The target is an acyl-CoA thioester hydrolase from Streptosporangiales.

Target sequence: MVESTPPDGTPPDGTPPERTPPERHIFPRAVRFGDIDSQGHVNNVRFLDYLEDARFGMLSLDPYVAGDEPFKGLVVTRHEIDYRRPLGFRAQPVRVETWVTEIRAVRFTLQYEIRDDEGLYVTAKSVMAAFDVERAAPRRLTENELTILKRYAAE

Starting minibinder sequence: SEKIEKKIEEKIEDFFDVVELQVKFLEEEVKGAKDPEEARKIIEDRKPAYAEVLFDFIKELVELMLQQ

Computed backbone of the complex, before any changes:
């Protein structure tokens, strides 16, 4: 892998890269005192809240501020979370960086990193399903929703 | 025609993805039912929304097949 990709990301023979890396949504998230367990670290279960807050920012708040429709109902069907490094209390927020790795007609997959300039604390994945809350049924992603997701997906 | 065939294949994958999701969601909901009567009522109440979404994919698939 390393030999097939030069250090600066340029192929050796000038061949262009196959894909443009995805834009990441950046959500600064405060580490709250209430998140901290008796060992001085963010309790692992609290990281689900960090992911949820980042999703709300990406899929609801940012579109609302931009004058677009927010995402309609969604449900999480699966999380995968890897705890890489303990996250201690600090005054400075961490970044939750989120991007899209798969888009289907009724579901999509999010990838996350919770990090700062010092390190990578958590990596995660969420499988999201489009859901019609009023009818309590799966639904298709709308064209607006697909447009928003594609902003954060690789080309 | 290669473009249409690829679109058909993608739509077939989407169709099965929808079916899998529908079965998963409905199964979980009926597991929460107190008794078989409530389970049957849940299924009947969800039927229009489930059928509508599924039929939309079937219609789109048939329309793509007619373009071949």
């Amino acid at each position: 892998m390393v030999e097939s990709t030069p250090p600066d990301g340029t192929p050796p023979d000038g061949t262009p890269p196959e894909r443009t890396p995805p834009e990441r949504h950046i959500f600064p998230r405060a580490v709250r005192f209430g998140d901290i367990d008796s060992q001085g670290h963010v309790n692992n279960v609290r990281f689900l809240d960090y992911l949820e807050d980042a999703r709300f920012g990406m899929l609801s708040l940012d579109p609302y501020v931009a004058g677009d429709e927010p995402f309609k109902g969604l449900v999480v069907t699966r999380h995968e979370i890897d705890y890489r490094r303990p996250l201690g209390f600090r005054a400075q927020p961490v970044r939750v960086e989120t991007w899209v790795t798969e888009i289907r007609a009724v579901r999509f997959t999010l990838q996350y990193e919770i990090r700062d300039d010092e390190g990578l604390y958590v990596t995660a994945k969420s499988v999201m399903a489009a859901f019609d809350v009023e009818r309590a049924a799966p639904r298709r992603l709308t064209e607006n929703e697909l447009t928003i997701l594609k902003r954060y997906a690789a080309e | 025609s290669e473009k249409i065939e690829k679109k058909i294949e993608e739509k077939i994958e989407d169709f099965f993805d929808v079916v899998e999701l529908q079965v998963k969601f409905l199964e979980e909901e009926v597991k929460g039912a107190k008794d078989p009567e409530e389970a049957r009522k849940i299924i009947e109440d969800r039927k229009p929304a489930y059928a509508e979404v599924l039929f939309d994919f079937i219609k789109e698939l048939v329309e793509l097949m007619l373009q071949q």

Every complex described here is a model, so the structures and binding outcomes are predictions rather than measurements.

Do the replacements E13->I, D17->G and L21->Q hurt the starting binder's binding? Yes, a large loss is predicted. On the binder's first helix, D17 forms a salt bridge with the target's R107, L21 rests against its V106 and A129, and E13 grazes its R104. The variant cannot be placed reliably, perhaps because it gives up a charge pair and a nonpolar contact together.

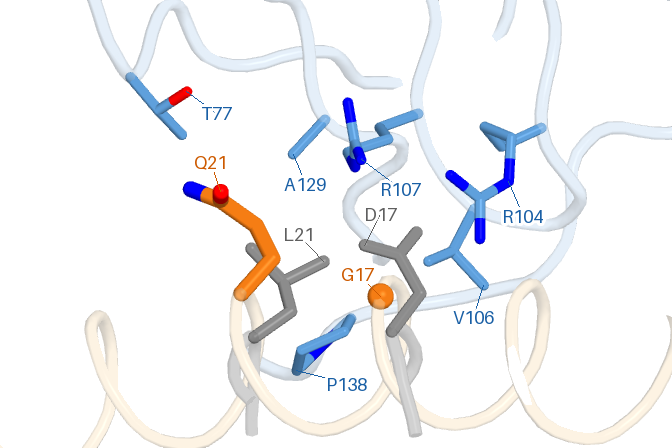
L21->Q and D17->G are overlaid on the earlier pose near V106, R107 and A129, with old side chains gray, new ones orange and target residues blue. Dashes in these pictures mark polar contacts in a single prediction; the text follows the consensus of the predictions, so the two can differ.

Are K11->S, Q22->K and R46->M likely to strengthen binding? No, they probably weaken it. Removing K11 should ease repulsion from the target's R140, but the trial also alters Q22 and R46, which touch the target's P138 and A136. No dependable complex emerges to show which matters.

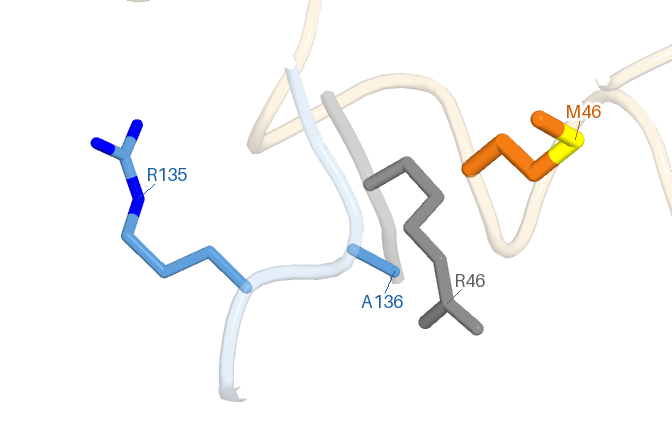
R46->M is shown with the target's R135 and A136.

Suppose we introduce K24->N, F57->Y and E60->A: what happens to binding? Predicted binding falls sharply, and the binder's position becomes uncertain. K24 only brushes the target's T77. On the second helix, however, F57 covers the target's A105, V106 and R140, and E60 pairs with that same arginine. Alanine cannot make this salt bridge, which may contribute to the loss.

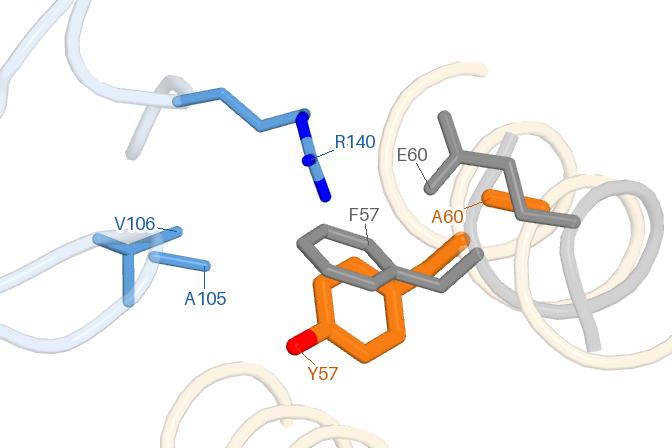
F57->Y and E60->A are shown with the target's A105, V106 and R140.

After D14->Y, F25->L and E29->Y, does the binder hold the target more or less avidly? Much less avidly, the modeling suggests, with no trustworthy pose. F25 spans a largely nonpolar target patch of V75, T77, A129, F131 and P138, which the smaller leucine may fill poorly. Yet D14's salt bridge to the target's R104 also goes, and E29 changes at the rim, so the cause stays open.

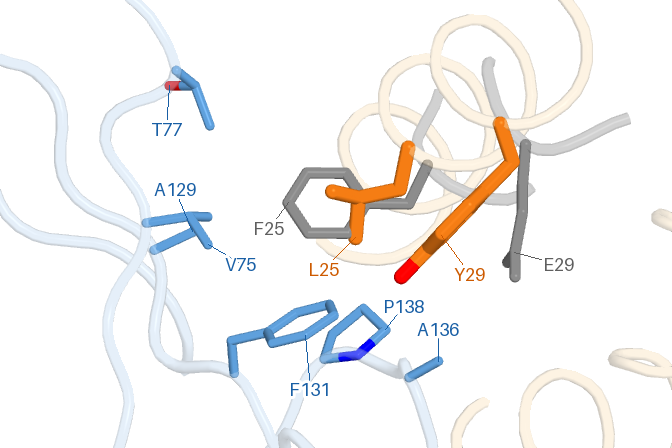
F25->L and E29->Y are shown with the target's V75, T77, A129, F131, A136 and P138.

What is the net effect on binding of V18->L? A predicted gain, and this variant becomes the parent sequence, the best so far and the basis for the next trial. Both side chains lie against the target's V106, but the longer leucine plausibly fits that nonpolar surface more snugly. The binder's K24 also settles against the target's T77.

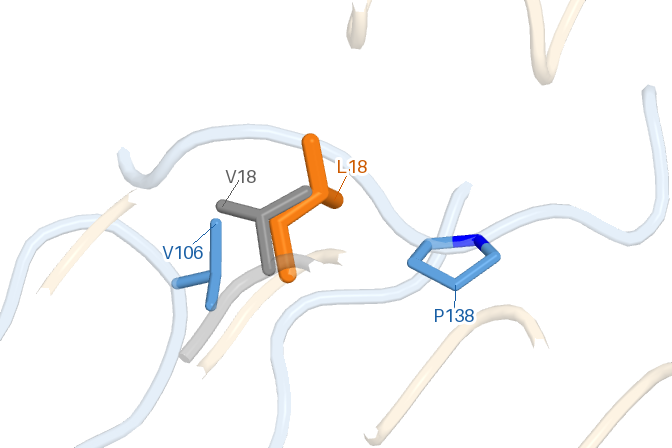
V18->L is shown with the target's V106 and P138.

Does K11->R hurt binding? No, predicted binding is essentially unchanged, and the parent sequence stays. K11 sits near the target's like-charged R140, while R11 makes no lasting target contact. The replacement keeps the positive charge and adds no evident attraction.

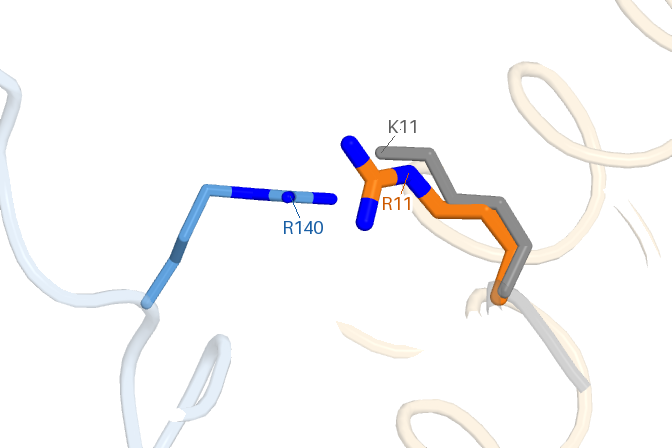
K11->R is shown with the target's R140.

Is A49->G likely to strengthen binding? No, it probably weakens it. A49, on the second helix, leans against the target's R135, whereas glycine only skims R135 and A137. Losing the methyl group may cost both packing and helix stability in this setting.

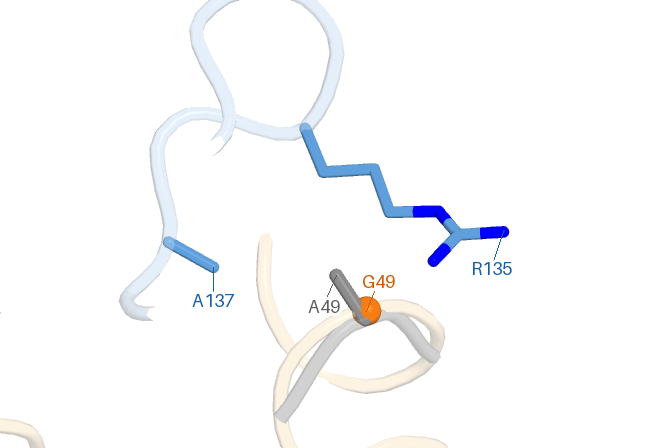
A49->G is shown with the target's R135 and A137.

If we introduce F57->E, what happens to binding? Predicted binding drops steeply. Glutamate could in principle pair with the target's R140, but no reliable pose is found. In this parent sequence, the ring's contact with the target's A105, V106 and R140 is apparently hard to spare.

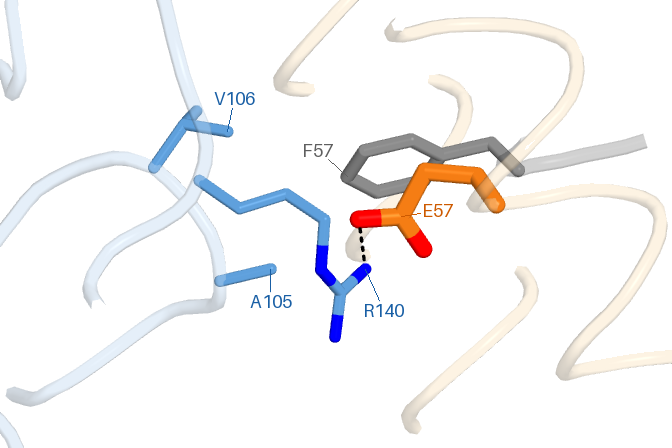
F57->E is shown with the target's A105, V106 and R140.

After L18->I, L21->G and F57->L, is binding more or less avid? Far less avid, by prediction. All three original side chains touch the target's V106, and L21 also reaches its A129 and P138. Reshaping one, removing another and shrinking the third probably undermines this nonpolar cluster, though the new pose is too uncertain to tell.

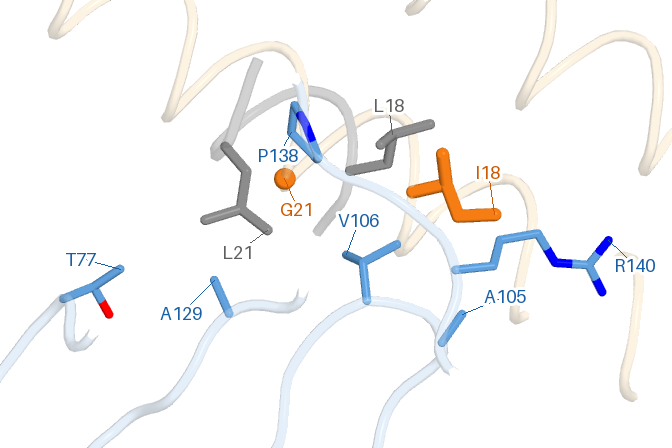
L21->G and L18->I are shown with the target's V106, A129 and P138.

What is the net effect of altering the parent sequence with K24->E? A net loss in predicted binding. Position 24 trades contact with the target's T77 for a salt bridge to its R107, which the binder's E20 also engages. Meanwhile, the binder's D14 and D17 lose their bridges to the target's R104. The new pairs seem not to repay what is lost.

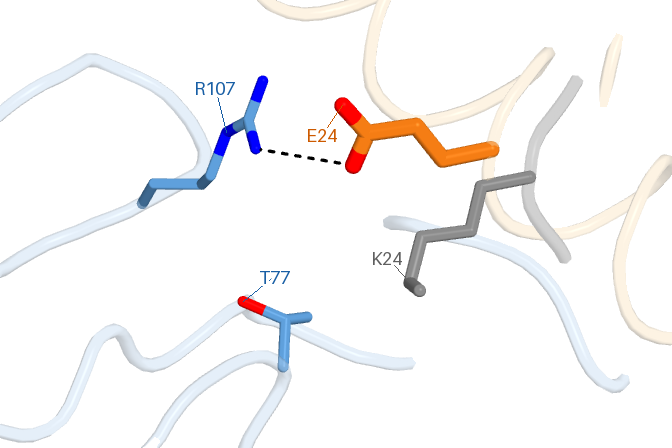
K24->E is shown with the target's T77 and R107.

Do E13->D, R46->E and F57->Y hurt binding? Yes, heavily, according to the prediction. In the parent sequence, E13 makes a salt bridge and a backbone hydrogen bond with the target's R104, which the shorter aspartate may not reach. The charge beside the target's A136 is also reversed, and ring 57 gains a hydroxyl. With no credible pose, these effects cannot be separated.

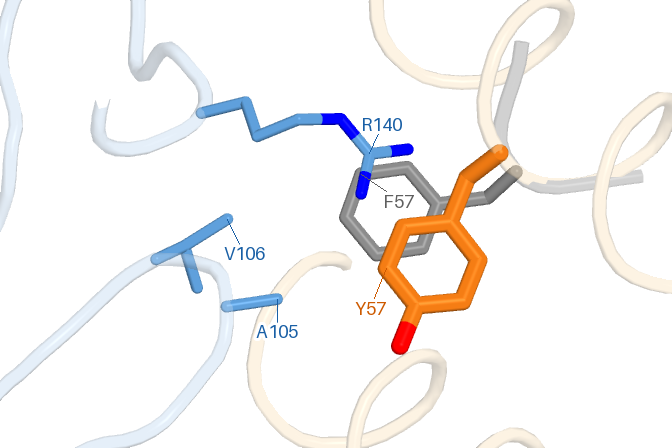
F57->Y is overlaid on the earlier pose beside the target's A105, V106 and R140.

Are D17->E, A49->G and F57->E together likely to strengthen binding? Yes, likely, and all three enter the parent sequence. The longer E17 gives up the target's R107 but keeps a bridge to R104, hydrogen-bonds to the backbone of A105 and touches V106. E57 pairs with the target's R140, while G49 makes only glancing contact. The binder's L18 now reaches the target's P138 and R139, and Q22 bonds to the P138 backbone, although D14, K24 and R46 lose contacts.

A49->G and F57->E each lower predicted binding alone, so context matters. E17 may support a shifted fit that accommodates them, but it is never tried by itself.

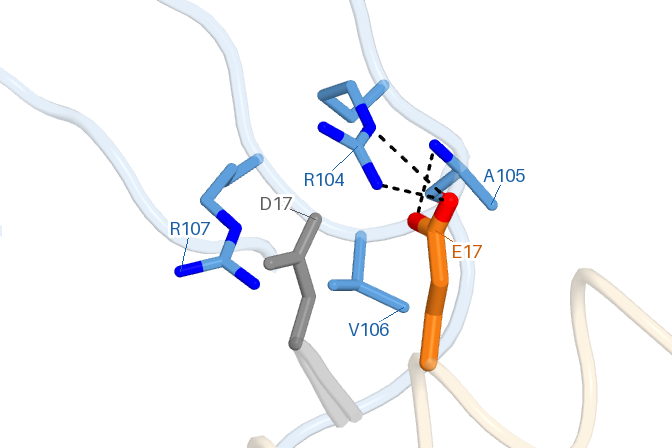
D17->E is shown with the target's R104, A105, V106 and R107.

Suppose we make L18->D, R46->I and V53->R: what happens to binding? It is predicted to fall a long way, with no well-defined complex. R46 scarcely meets the target now. L18, however, nestles against the target's V106, P138 and R139, and V53 against its R135 and R139. An acid on nonpolar surface and an arginine among arginines are both plausible penalties.

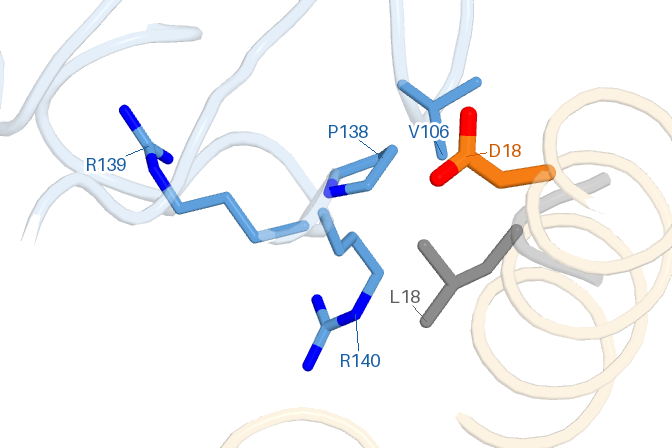
L18->D is overlaid on the earlier pose beside the target's V106, P138 and R139.

After E17->N, R46->K and E57->I, does the binder hold on more or less avidly? Much less avidly in the model. N17 still touches the target's V106 but loses the R104 bridge and the A105 hydrogen bond. I57 touches the target's R140 without pairing with its charge, and K46 remains peripheral. Contact alone seems a poor substitute for these polar links.

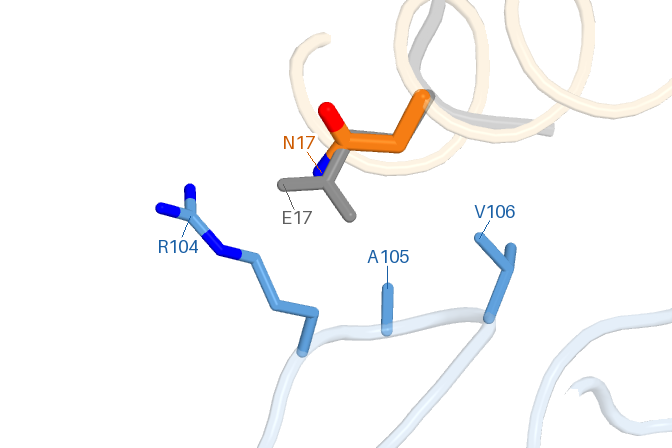
E17->N is shown with the target's R104, A105 and V106.

What is the net effect of Y50->F, E52->D and V53->L? A large predicted loss. F50 retains tyrosine's contacts with the target's A137 and P138, D52 retains the bridge to its R135, and L53 stays on R135 while exchanging R139 for A137. These modest changes on the second helix do not explain so large a drop.

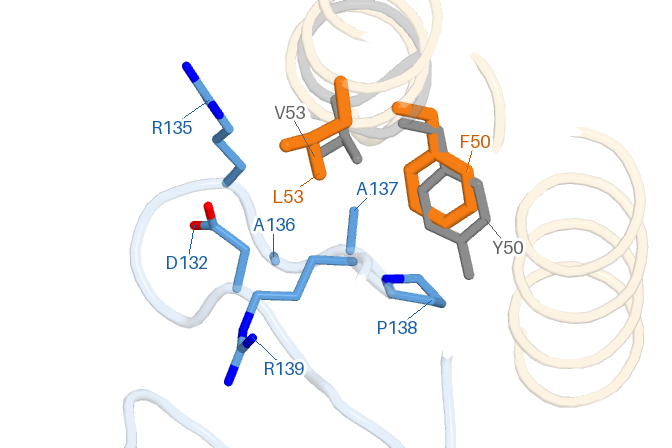
V53->L and Y50->F are shown with the target's R135, A137, P138 and R139.

Do K11->R, K24->E and D35->N hurt binding? No, they are predicted to help, and the parent sequence takes all three. R11 lies against the target's R140 despite their like charges, and loop residue 35 stays clear of the target. Position 24, which has no stable contact in the parent sequence, gains a bridge to the target's R107. K24->E may suit this background better because residue 17 has vacated R107, though the trial does not isolate it.

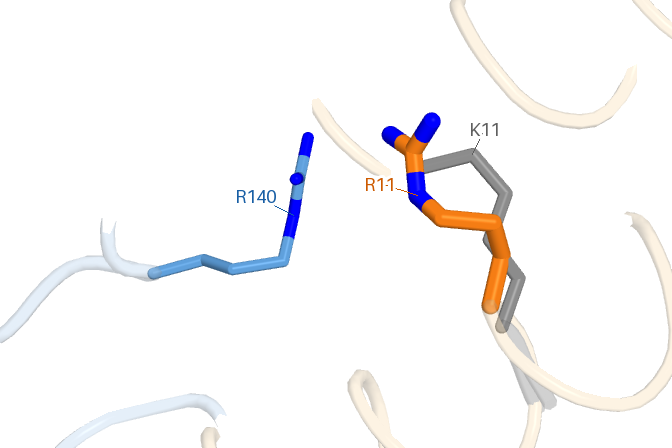
K11->R is shown with the target's R140.

Are V19->L, L21->E and E57->I likely to strengthen binding? No, they probably weaken it greatly. Position 19 stays off the interface. E21 gains a bridge to the target's R107 but leaves A129 and puts a charge beside V106 and P138. I57 forfeits the bridge to the target's R140, and the binder's R11, E17 and Q22 each lose a contact. One new charge pair apparently cannot cover these costs.

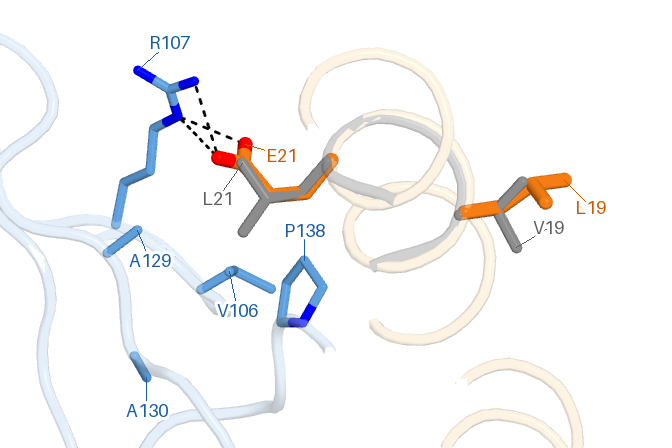
L21->E and V19->L are shown with the target's V106, R107, A129 and P138.

If we introduce E17->Y, L21->N and E60->P, what happens to binding? Predicted binding decreases severely. Y17 rests on the target's R104 and A105 without glutamate's salt bridge or hydrogen bond. N21 hydrogen-bonds to the target's R107 but leaves A129 and P138. P60 loses the bridge to the target's R140 and, lacking a backbone amide hydrogen, may disturb the second helix. The binder's R11 and L18 lose contacts too.

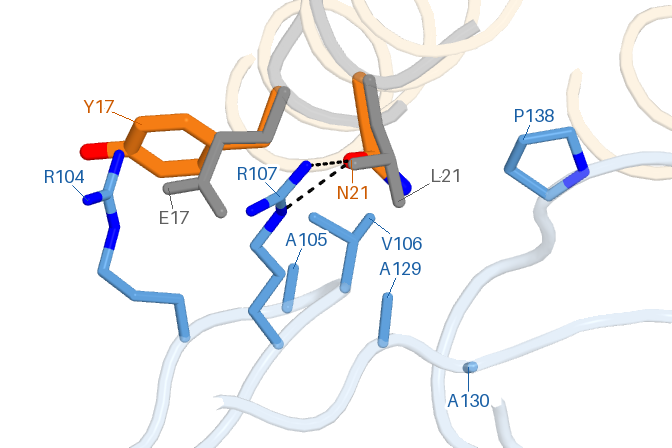
L21->N and E17->Y are shown with the target's R104, A105, V106, R107, A129 and P138.

After Q22->M, P36->K and L66->E, is binding more or less avid? More avid, the prediction says, and all three are kept. M22 gives up glutamine's hydrogen bond to the backbone of the target's P138 but stays against that residue, whose nonpolar ring may suit methionine. Positions 36 and 66 have no consistent target contact before or after, so any benefit there is presumably indirect. None can be credited alone.

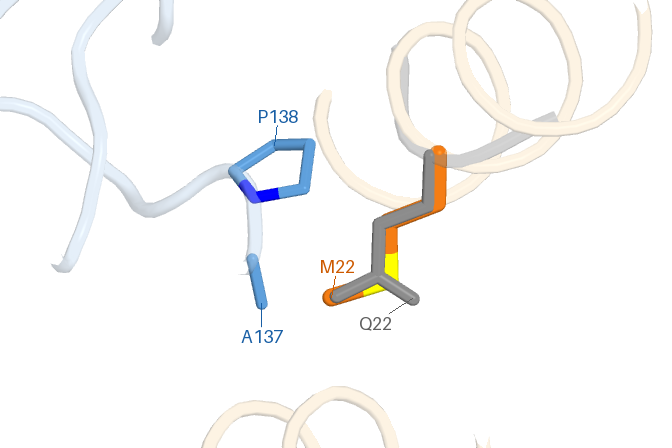
Q22->M is shown with the target's A137 and P138.

This variant is the best design overall, with a confidently modeled interface and far better predicted binding than the starting binder.

Final sequence: SEKIEKKIEERIEDFFELVELMVEFLEEEVKGAKNKEEARKIIEDRKPGYAEVLFDEIKELVELMEQQ

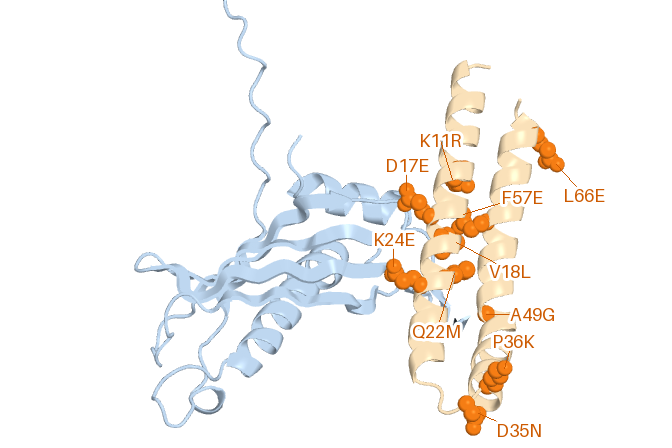
The whole final complex shows the target in pale blue and the binder in pale orange, with side chains that differ from the start as orange spheres.

What, then, does this target want from a binder? The predictions favor a nonpolar center bordered by acids. The binder's L18, L21, M22 and Y50 gather around the target's P138, with both leucines also on V106, while F25 spans the target's V75, T77, A129, F131 and P138. Leucine over valine at 18 is the only gain traced to a single replacement. Around this center, acidic side chains meet the target's arginines: E17 pairs with R104 and bonds to the A105 backbone, E24 pairs with R107, E52 and D56 with R135, and E57 and E60 with R140. The binder's small, nonpolar V53 fits against the target's R135 and R139.

The predictions disfavor polar residues or glycine at 21, a charge at 18 or 53, a smaller side chain at 25, and loss of the acid at 17 or 60, although each warning comes from grouped replacements. They also caution against adding acids wherever an arginine is near: E24 and E57 each lower predicted binding when introduced alone, and appear in improved designs only in combinations that include E17.